Client: A tyrosine near the target's C-terminus meets a long loop of the binder. What surrounds it?

Consultant: It sits at one end of a site made largely of strands, on a flavin reductase like domain-containing protein from an Acidobacteriota bacterium. The structures and binding effects discussed here are all computed, and none is measured.

Client: These are the sequences.

Target: MLPLLEEKKHFGISVLRAGQEAISEYFAKGEQSTEAEERLSIRYRWTPSGILVLENTLLHLSCKVIESHIAGDQTIFVGEVEDAEIHEGEPLLYFRGKYRRIARHS

Starting minibinder: GASRRRITRVVLIADDARERYRIVLFDADGRVVRRYTPPMRGDLAAAAPPEDPDEITVAIVLDLGDRRR

Predicted starting complex, target first:
């Protein structure tokens, strides 16, 4: 992971929506396959900054690595947000091993 | 207020010994808005439960670029 990030110098973060629990579990398991992604309707697109990202998520941040620092046995990458896509809807919440819904307006 | 925080920086902390990342989001004022600890898998990592069981988090997917091979 570390060499790939240094080589590509970009990364993305996508916040999942309430209702995307199966997608969350799919990526958490790490047993990826084309068949599973078709069954889950997982689609990808390229951001303007060249990051391959999930479609149909609540929030996406595309970041360029602008600094990196070695701190002991950890490496810190500082990303500048280049693209942000923000959509309406509820985020998929997680608390104590369970997916949760917002019960009231925050 | 809190509903108007715009994220301008994202810090990834790669922990080679544990083979995982921690993710910290910062607003324009340099304040921490949120933290995540996704599991690391291949080219994409989904959000993992937080290490602190009392922490509420959102589920995320961390995309480490267009890794091939």

How do they fit together?

Consultant: The binder's first strand pairs through its backbone with the target's T75, F77, G79 and V81, and a later strand pairs with G12 and S14. The loop between them passes that tyrosine, Y94. Each mutant carries one replacement in the binder and is compared with the reference, the best design so far, initially the starting one.

Client: What does I13R do?

Consultant: By the model, it makes binding less likely. The binder's I13 lies against the target's Q74 and I76. Arginine keeps both contacts and adds a hydrogen bond to Q74, but isoleucine probably suits the strand and the nonpolar I76 better.

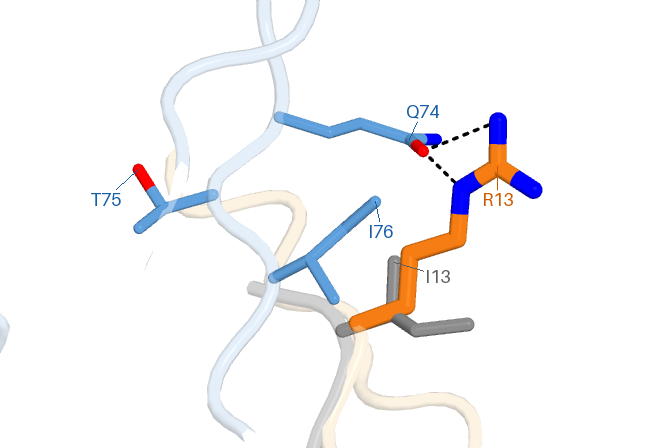
I13R beside the target's Q74, T75 and I76, with the old side chain gray, the new one orange and target residues blue. Throughout, dashed lines are the polar contacts of just the one model drawn; the description keeps to bonds found in a majority of the models.

Client: And D54L?

Consultant: This mutant is predicted to be less likely to bind. In the binder's loop, D54 forms a salt bridge with the target's R96, whereas leucine only grazes L93 and F95. The binder shifts, and its backbone bond to Y94 moves from T57 to E55. Losing the charge pair may loosen the loop.

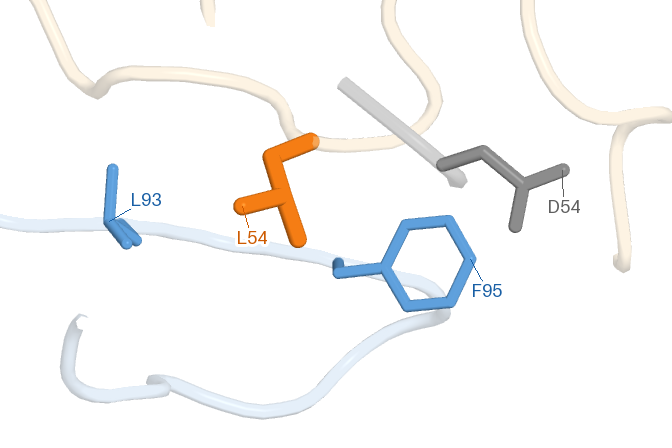
D54L near the target's L93 and F95, with the old binder overlaid on the new pose.

Client: What about L12W, in the first strand?

Consultant: The modelled likelihood of binding falls. The binder's L12 nestles against the target's F11 and F77 and shares a backbone hydrogen bond with F77. With tryptophan, the binder cannot be placed reliably, so crowding by the large ring is only an inference.

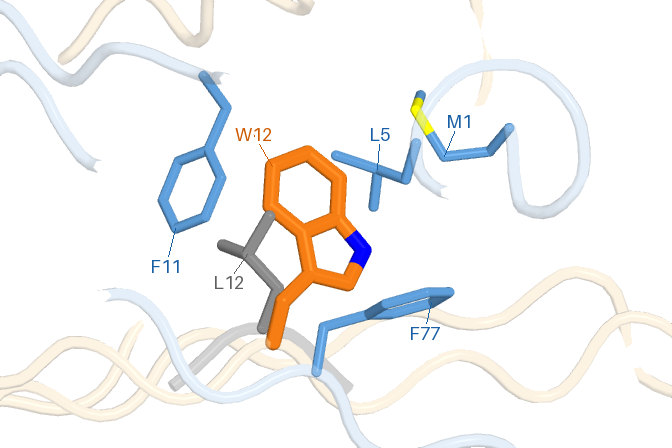
L12W with the target's M1, L5, F11 and F77.

Client: How does T57G fare?

Consultant: It is more likely to bind, by the model, and becomes the reference. Glycine gives up threonine's side-chain contact with the target's Y94 but keeps the backbone hydrogen bond. Elsewhere, the binder's A47 gains a hydrogen bond to Y94, and D15 one to Q74, while V58 loses contacts. Glycine's flexibility may let the loop settle more comfortably.

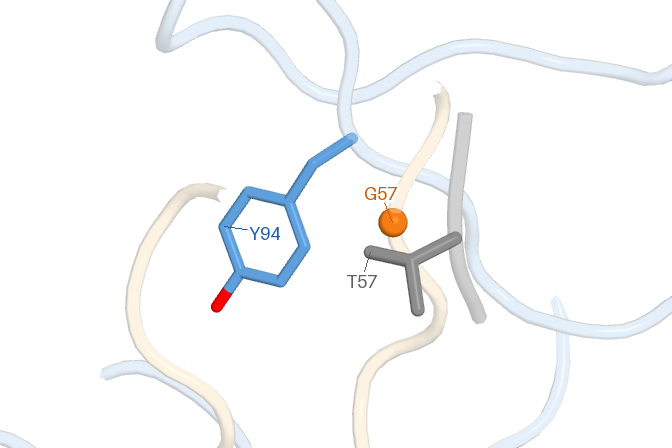
T57G next to the target's Y94.

Client: With that glycine in place, what does E55Y do?

Consultant: Binding becomes less likely in the prediction. Glutamate and tyrosine alike only skim the target's Y94 and F95, so the ring finds no real aromatic partner. The hydrogen bonds recently gained by the binder's D15 and A47 disappear, suggesting an indirect disturbance.

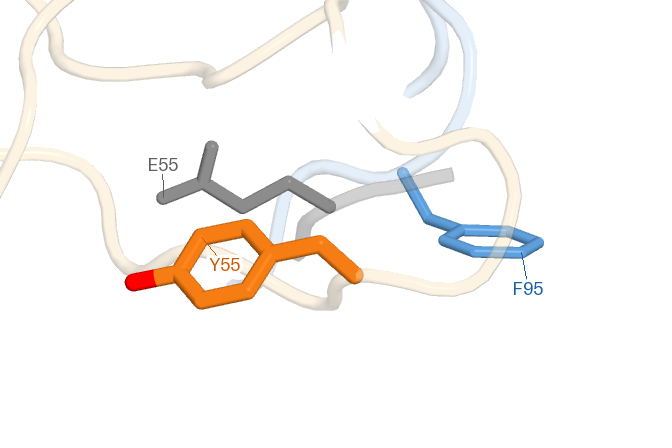
E55Y near the target's F95.

Client: And L12F?

Consultant: The model makes this mutant far less likely to bind. In the reference, the binder's leucine fits among the target's L5, F11 and F77; with phenylalanine, no dependable arrangement emerges. Both aromatic replacements are hydrophobic, so shape and size probably matter here as well.

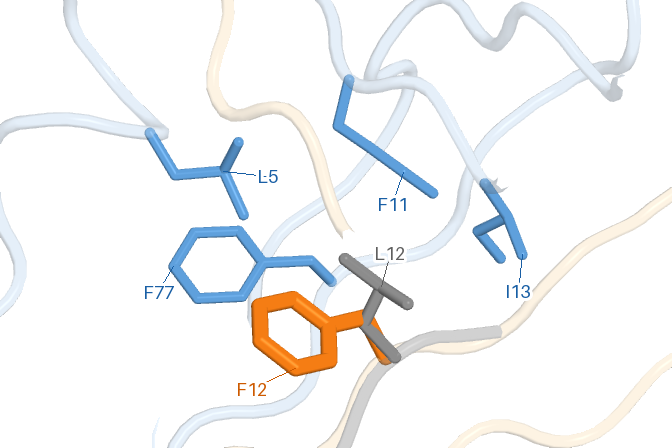
L12F with the target's L5, F11, I13 and F77.

Client: What happens with D63N, in the later strand?

Consultant: Predicted binding becomes more likely, and the new reference is T57G+D63N. Asparagine retains aspartate's contact and backbone bond with the target's G12, while also touching V53 and hydrogen-bonding to S14. A neutral amide can both donate and accept hydrogen bonds, and is plausibly easier than a charge to tuck beside a valine.

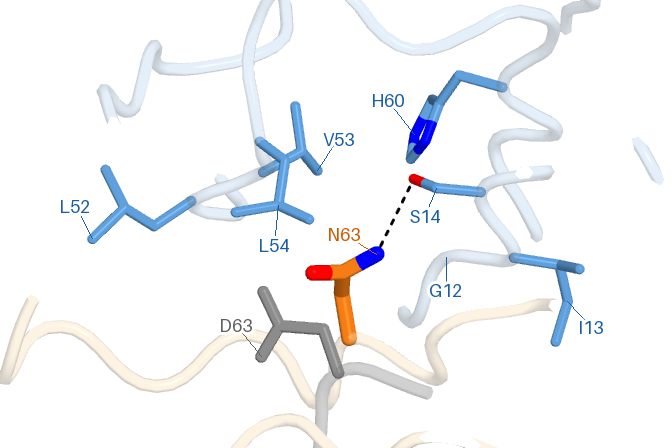
D63N among the target's G12, I13, S14, L52, V53, L54 and H60.

Client: How about D43W?

Consultant: The computed chance of binding stays about the same, so the reference stands. The binder's D43 has no lasting partner, while tryptophan reaches the target's Y44. Nearby, the binder's L44 and A46 gain contacts with F27 and A28 as A45 and A47 lose theirs, a trade that may cancel out.

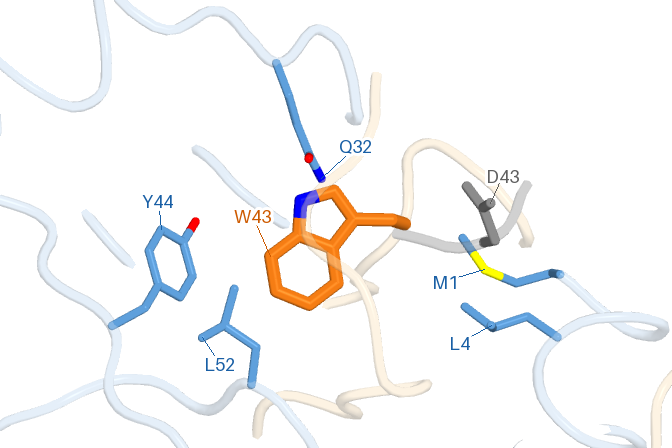
D43W with the target's M1, L4, Q32, Y44 and L52.

Client: What does G57V do?

Consultant: It leaves the binder far less likely to bind, by the model. The backbone bond to the target's Y94 survives, though the binder's D15 loses its hydrogen bond to Q74. Valine and threonine both branch close to the backbone, and both trail glycine, which suggests that this loop needs room or freedom to bend.

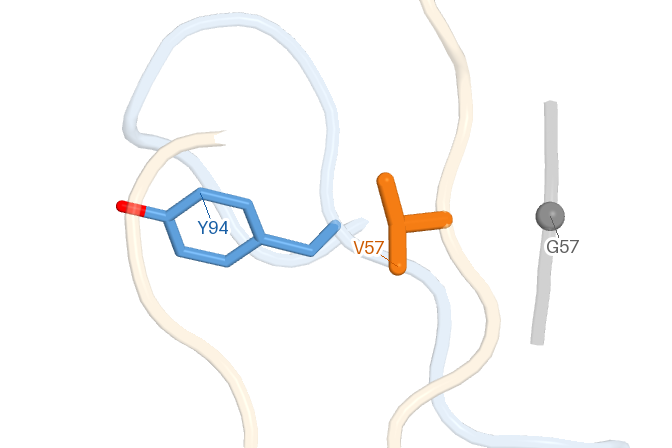
G57V beside the target's Y94.

Client: And P53D, in the same loop?

Consultant: The prediction is that it is more likely to bind, making T57G+D63N+P53D the reference. Neither proline nor aspartate does more than brush the target's F95 and R96, and no salt bridge appears. Elsewhere, the binder's L12 regains contact with F11, and L44 meets F27 and Y44. Releasing proline's constraint might help, but the local contacts do not explain the gain.

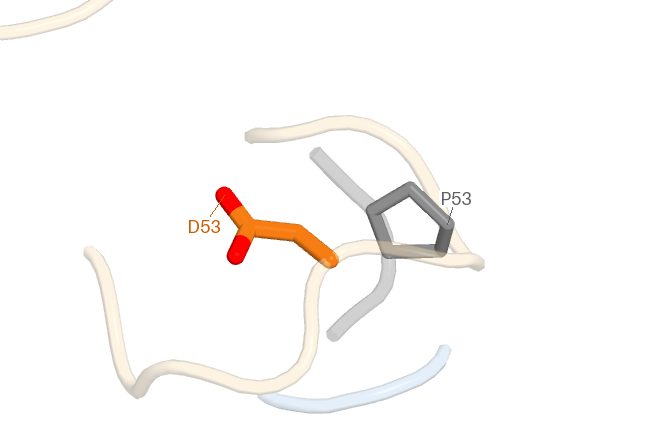
P53D, with no target residue near enough to be drawn.

Client: What about R67M, near the binder's tail?

Consultant: The modelled likelihood of binding drops sharply. In the reference, R67 rests against the target's W46 and G50 and forms a backbone bond with G50. Methionine holds no stable contact, and the binder's L44 also loses L52 and L54. Arginine's flat, charged tip suits a tryptophan ring, so it may anchor the tail.

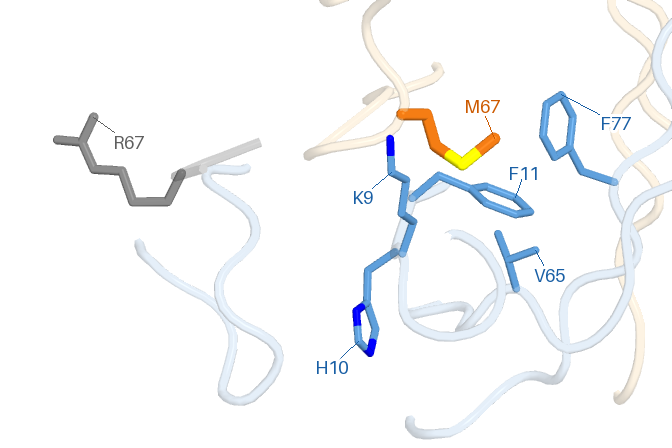
R67M with the target's K9, H10, F11, V65 and F77, the old binder overlaid on the new pose.

Client: How does V10S compare?

Consultant: It is much less likely to bind, according to the model. The binder's V10 sits against the target's F11, I13 and C63. Serine keeps F11 and the backbone bond to G79 but loses the other side-chain contacts. A small polar group probably leaves this hydrophobic spot underfilled.

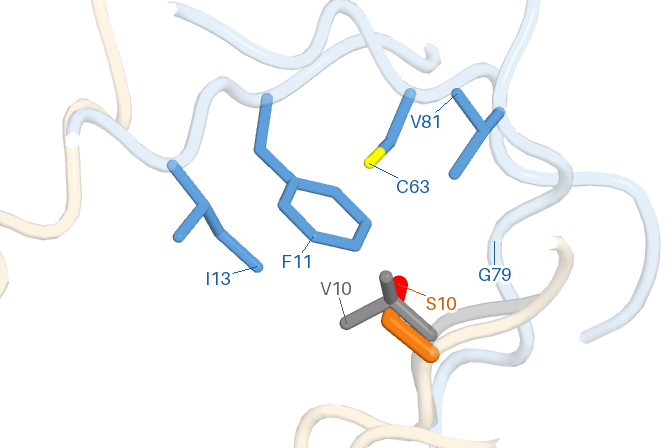
V10S among the target's F11, I13, C63, G79 and V81.

Client: And M40I?

Consultant: Here the model finds binding less likely. Neither side chain at this binder loop position stays in touch with the target, so direct contacts offer no explanation. The binder's L44 loses F27 and L52, and D16 its backbone bond to D73, perhaps because the branched residue changes the loop's path.

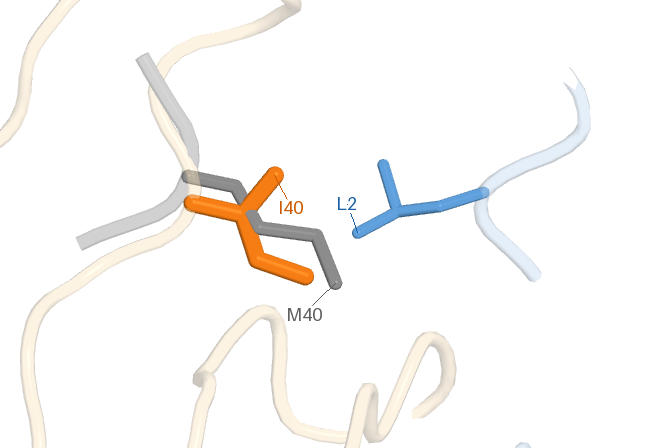
M40I with the target's L2.

Client: What comes of L62K?

Consultant: A large fall in the predicted likelihood of binding. The binder's L62 has only glancing contact with the target's F11, G12 and I13. Lysine makes a backbone bond to G12, but the binder shifts, and its D15 and R22 both lose Q74. A charge beside this nonpolar stretch may upset the strand's placement or the binder's own fold.

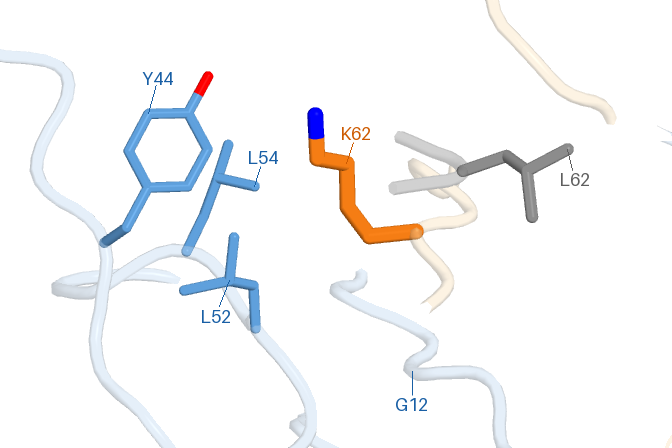
L62K with the target's G12, Y44, L52 and L54, the old binder overlaid on the new pose.

Client: What about A45L?

Consultant: By the model, the mutant is less likely to bind. The binder's A45 lightly touches the target's F27, and leucine, though larger, makes no persistent contact. The neighbouring A46 loses its backbone bond to F27, and L44 loses L54. The added bulk seems to displace this short strand.

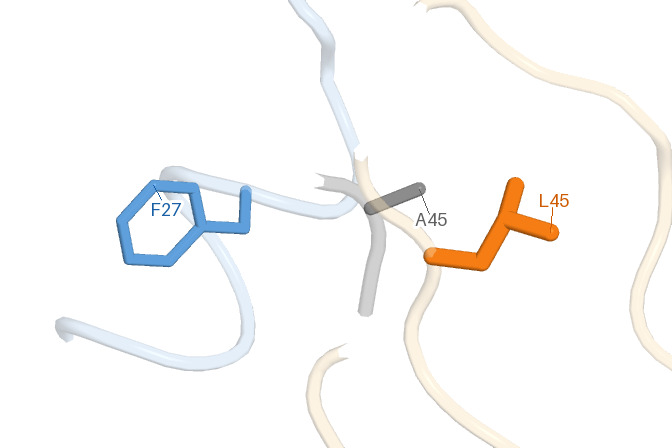
A45L near the target's F27.

Client: And E55D?

Consultant: Predicted binding is essentially unchanged. The shorter acid skims the target's Y94 and F95 just as glutamate does. The binder's D16 loses its backbone bond to D73, at no evident cost.

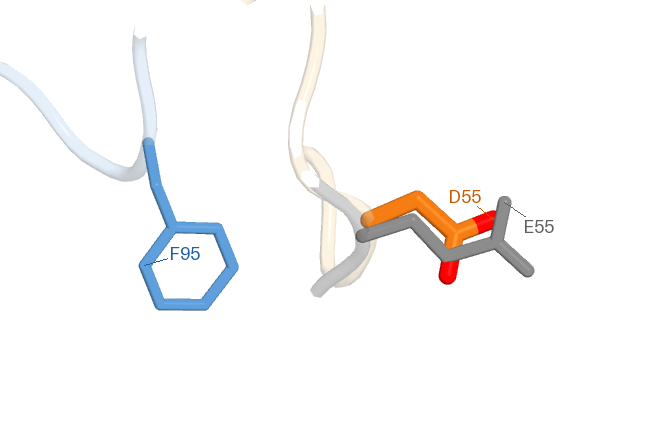
E55D near the target's F95.

Client: What does E55Q do?

Consultant: It is about as likely to bind as the reference, by the model. Glutamine has the same faint contact with the target's Y94 and F95, so the charge appears dispensable. Across its variants, this position accepts the acids and the amide more readily than a bulky ring.

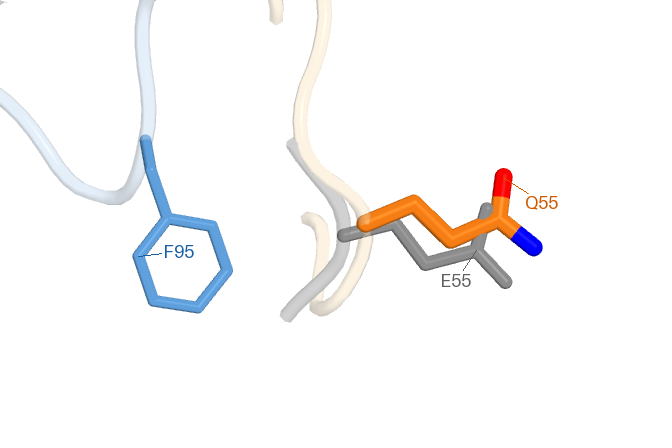
E55Q near the target's F95.

Client: And A48S?

Consultant: The computed likelihood of binding hardly moves, and the reference stays. Alanine and serine both lie against the target's Y94. The side chain remains small, and its hydroxyl gains no hydrogen bond to the target.

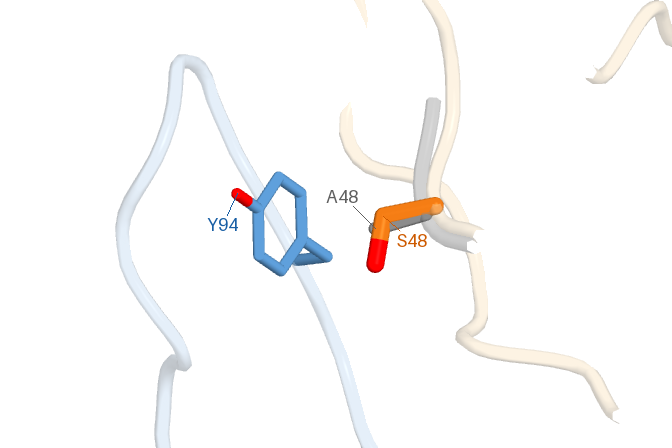
A48S beside the target's Y94.

Client: Which design is best overall?

Consultant: P53D+T57G+D63N, which the model rates far more likely to bind than the starting design, with a confidently predicted interface.

Final sequence: GASRRRITRVVLIADDARERYRIVLFDADGRVVRRYTPPMRGDLAAAAPPEDDDEIGVAIVLNLGDRRR

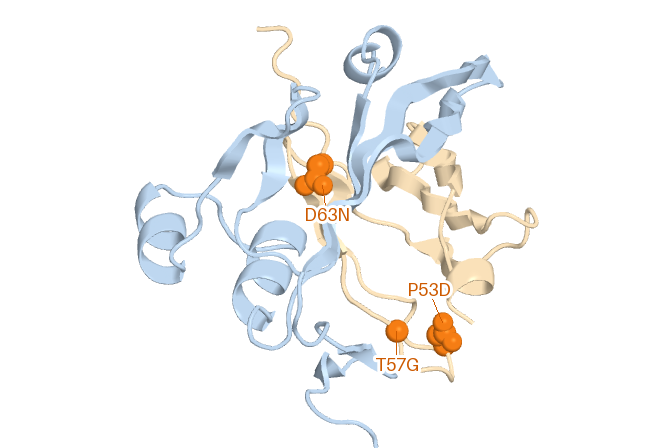
The final complex, with the target pale blue, the binder pale orange and side chains that differ from the start as orange spheres.

Client: So what does this target want from a binder?

Consultant: The predictions favor strands that pair with the target's backbone along T75 to V81 and G12 to S14, supported by well-fitted aliphatic side chains. On the binder, that means valine at 10 against the target's F11, I13 and C63, leucine at 12 against F11 and F77, isoleucine at 13 against I76, and leucine at 62. At 63, they prefer a neutral amide that reaches the target's S14.

Around the target's Y94, they favor glycine at binder position 57 and aspartate at 53 and 54, while 48 accepts alanine or serine and 55 takes glutamate, aspartate or glutamine. Arginine at 67 suits the target's W46, alanine at 45 suits the approach to F27, and methionine is preferred at 40 for less clear reasons.

The predictions count against aromatic rings at binder positions 12 and 55, serine at 10, positive charges at 13 and 62, branched side chains at 57, and extra bulk at 45. An added contact or hydrogen bond does not by itself improve predicted binding; the better designs appear to be those whose strands and loops sit comfortably as a whole.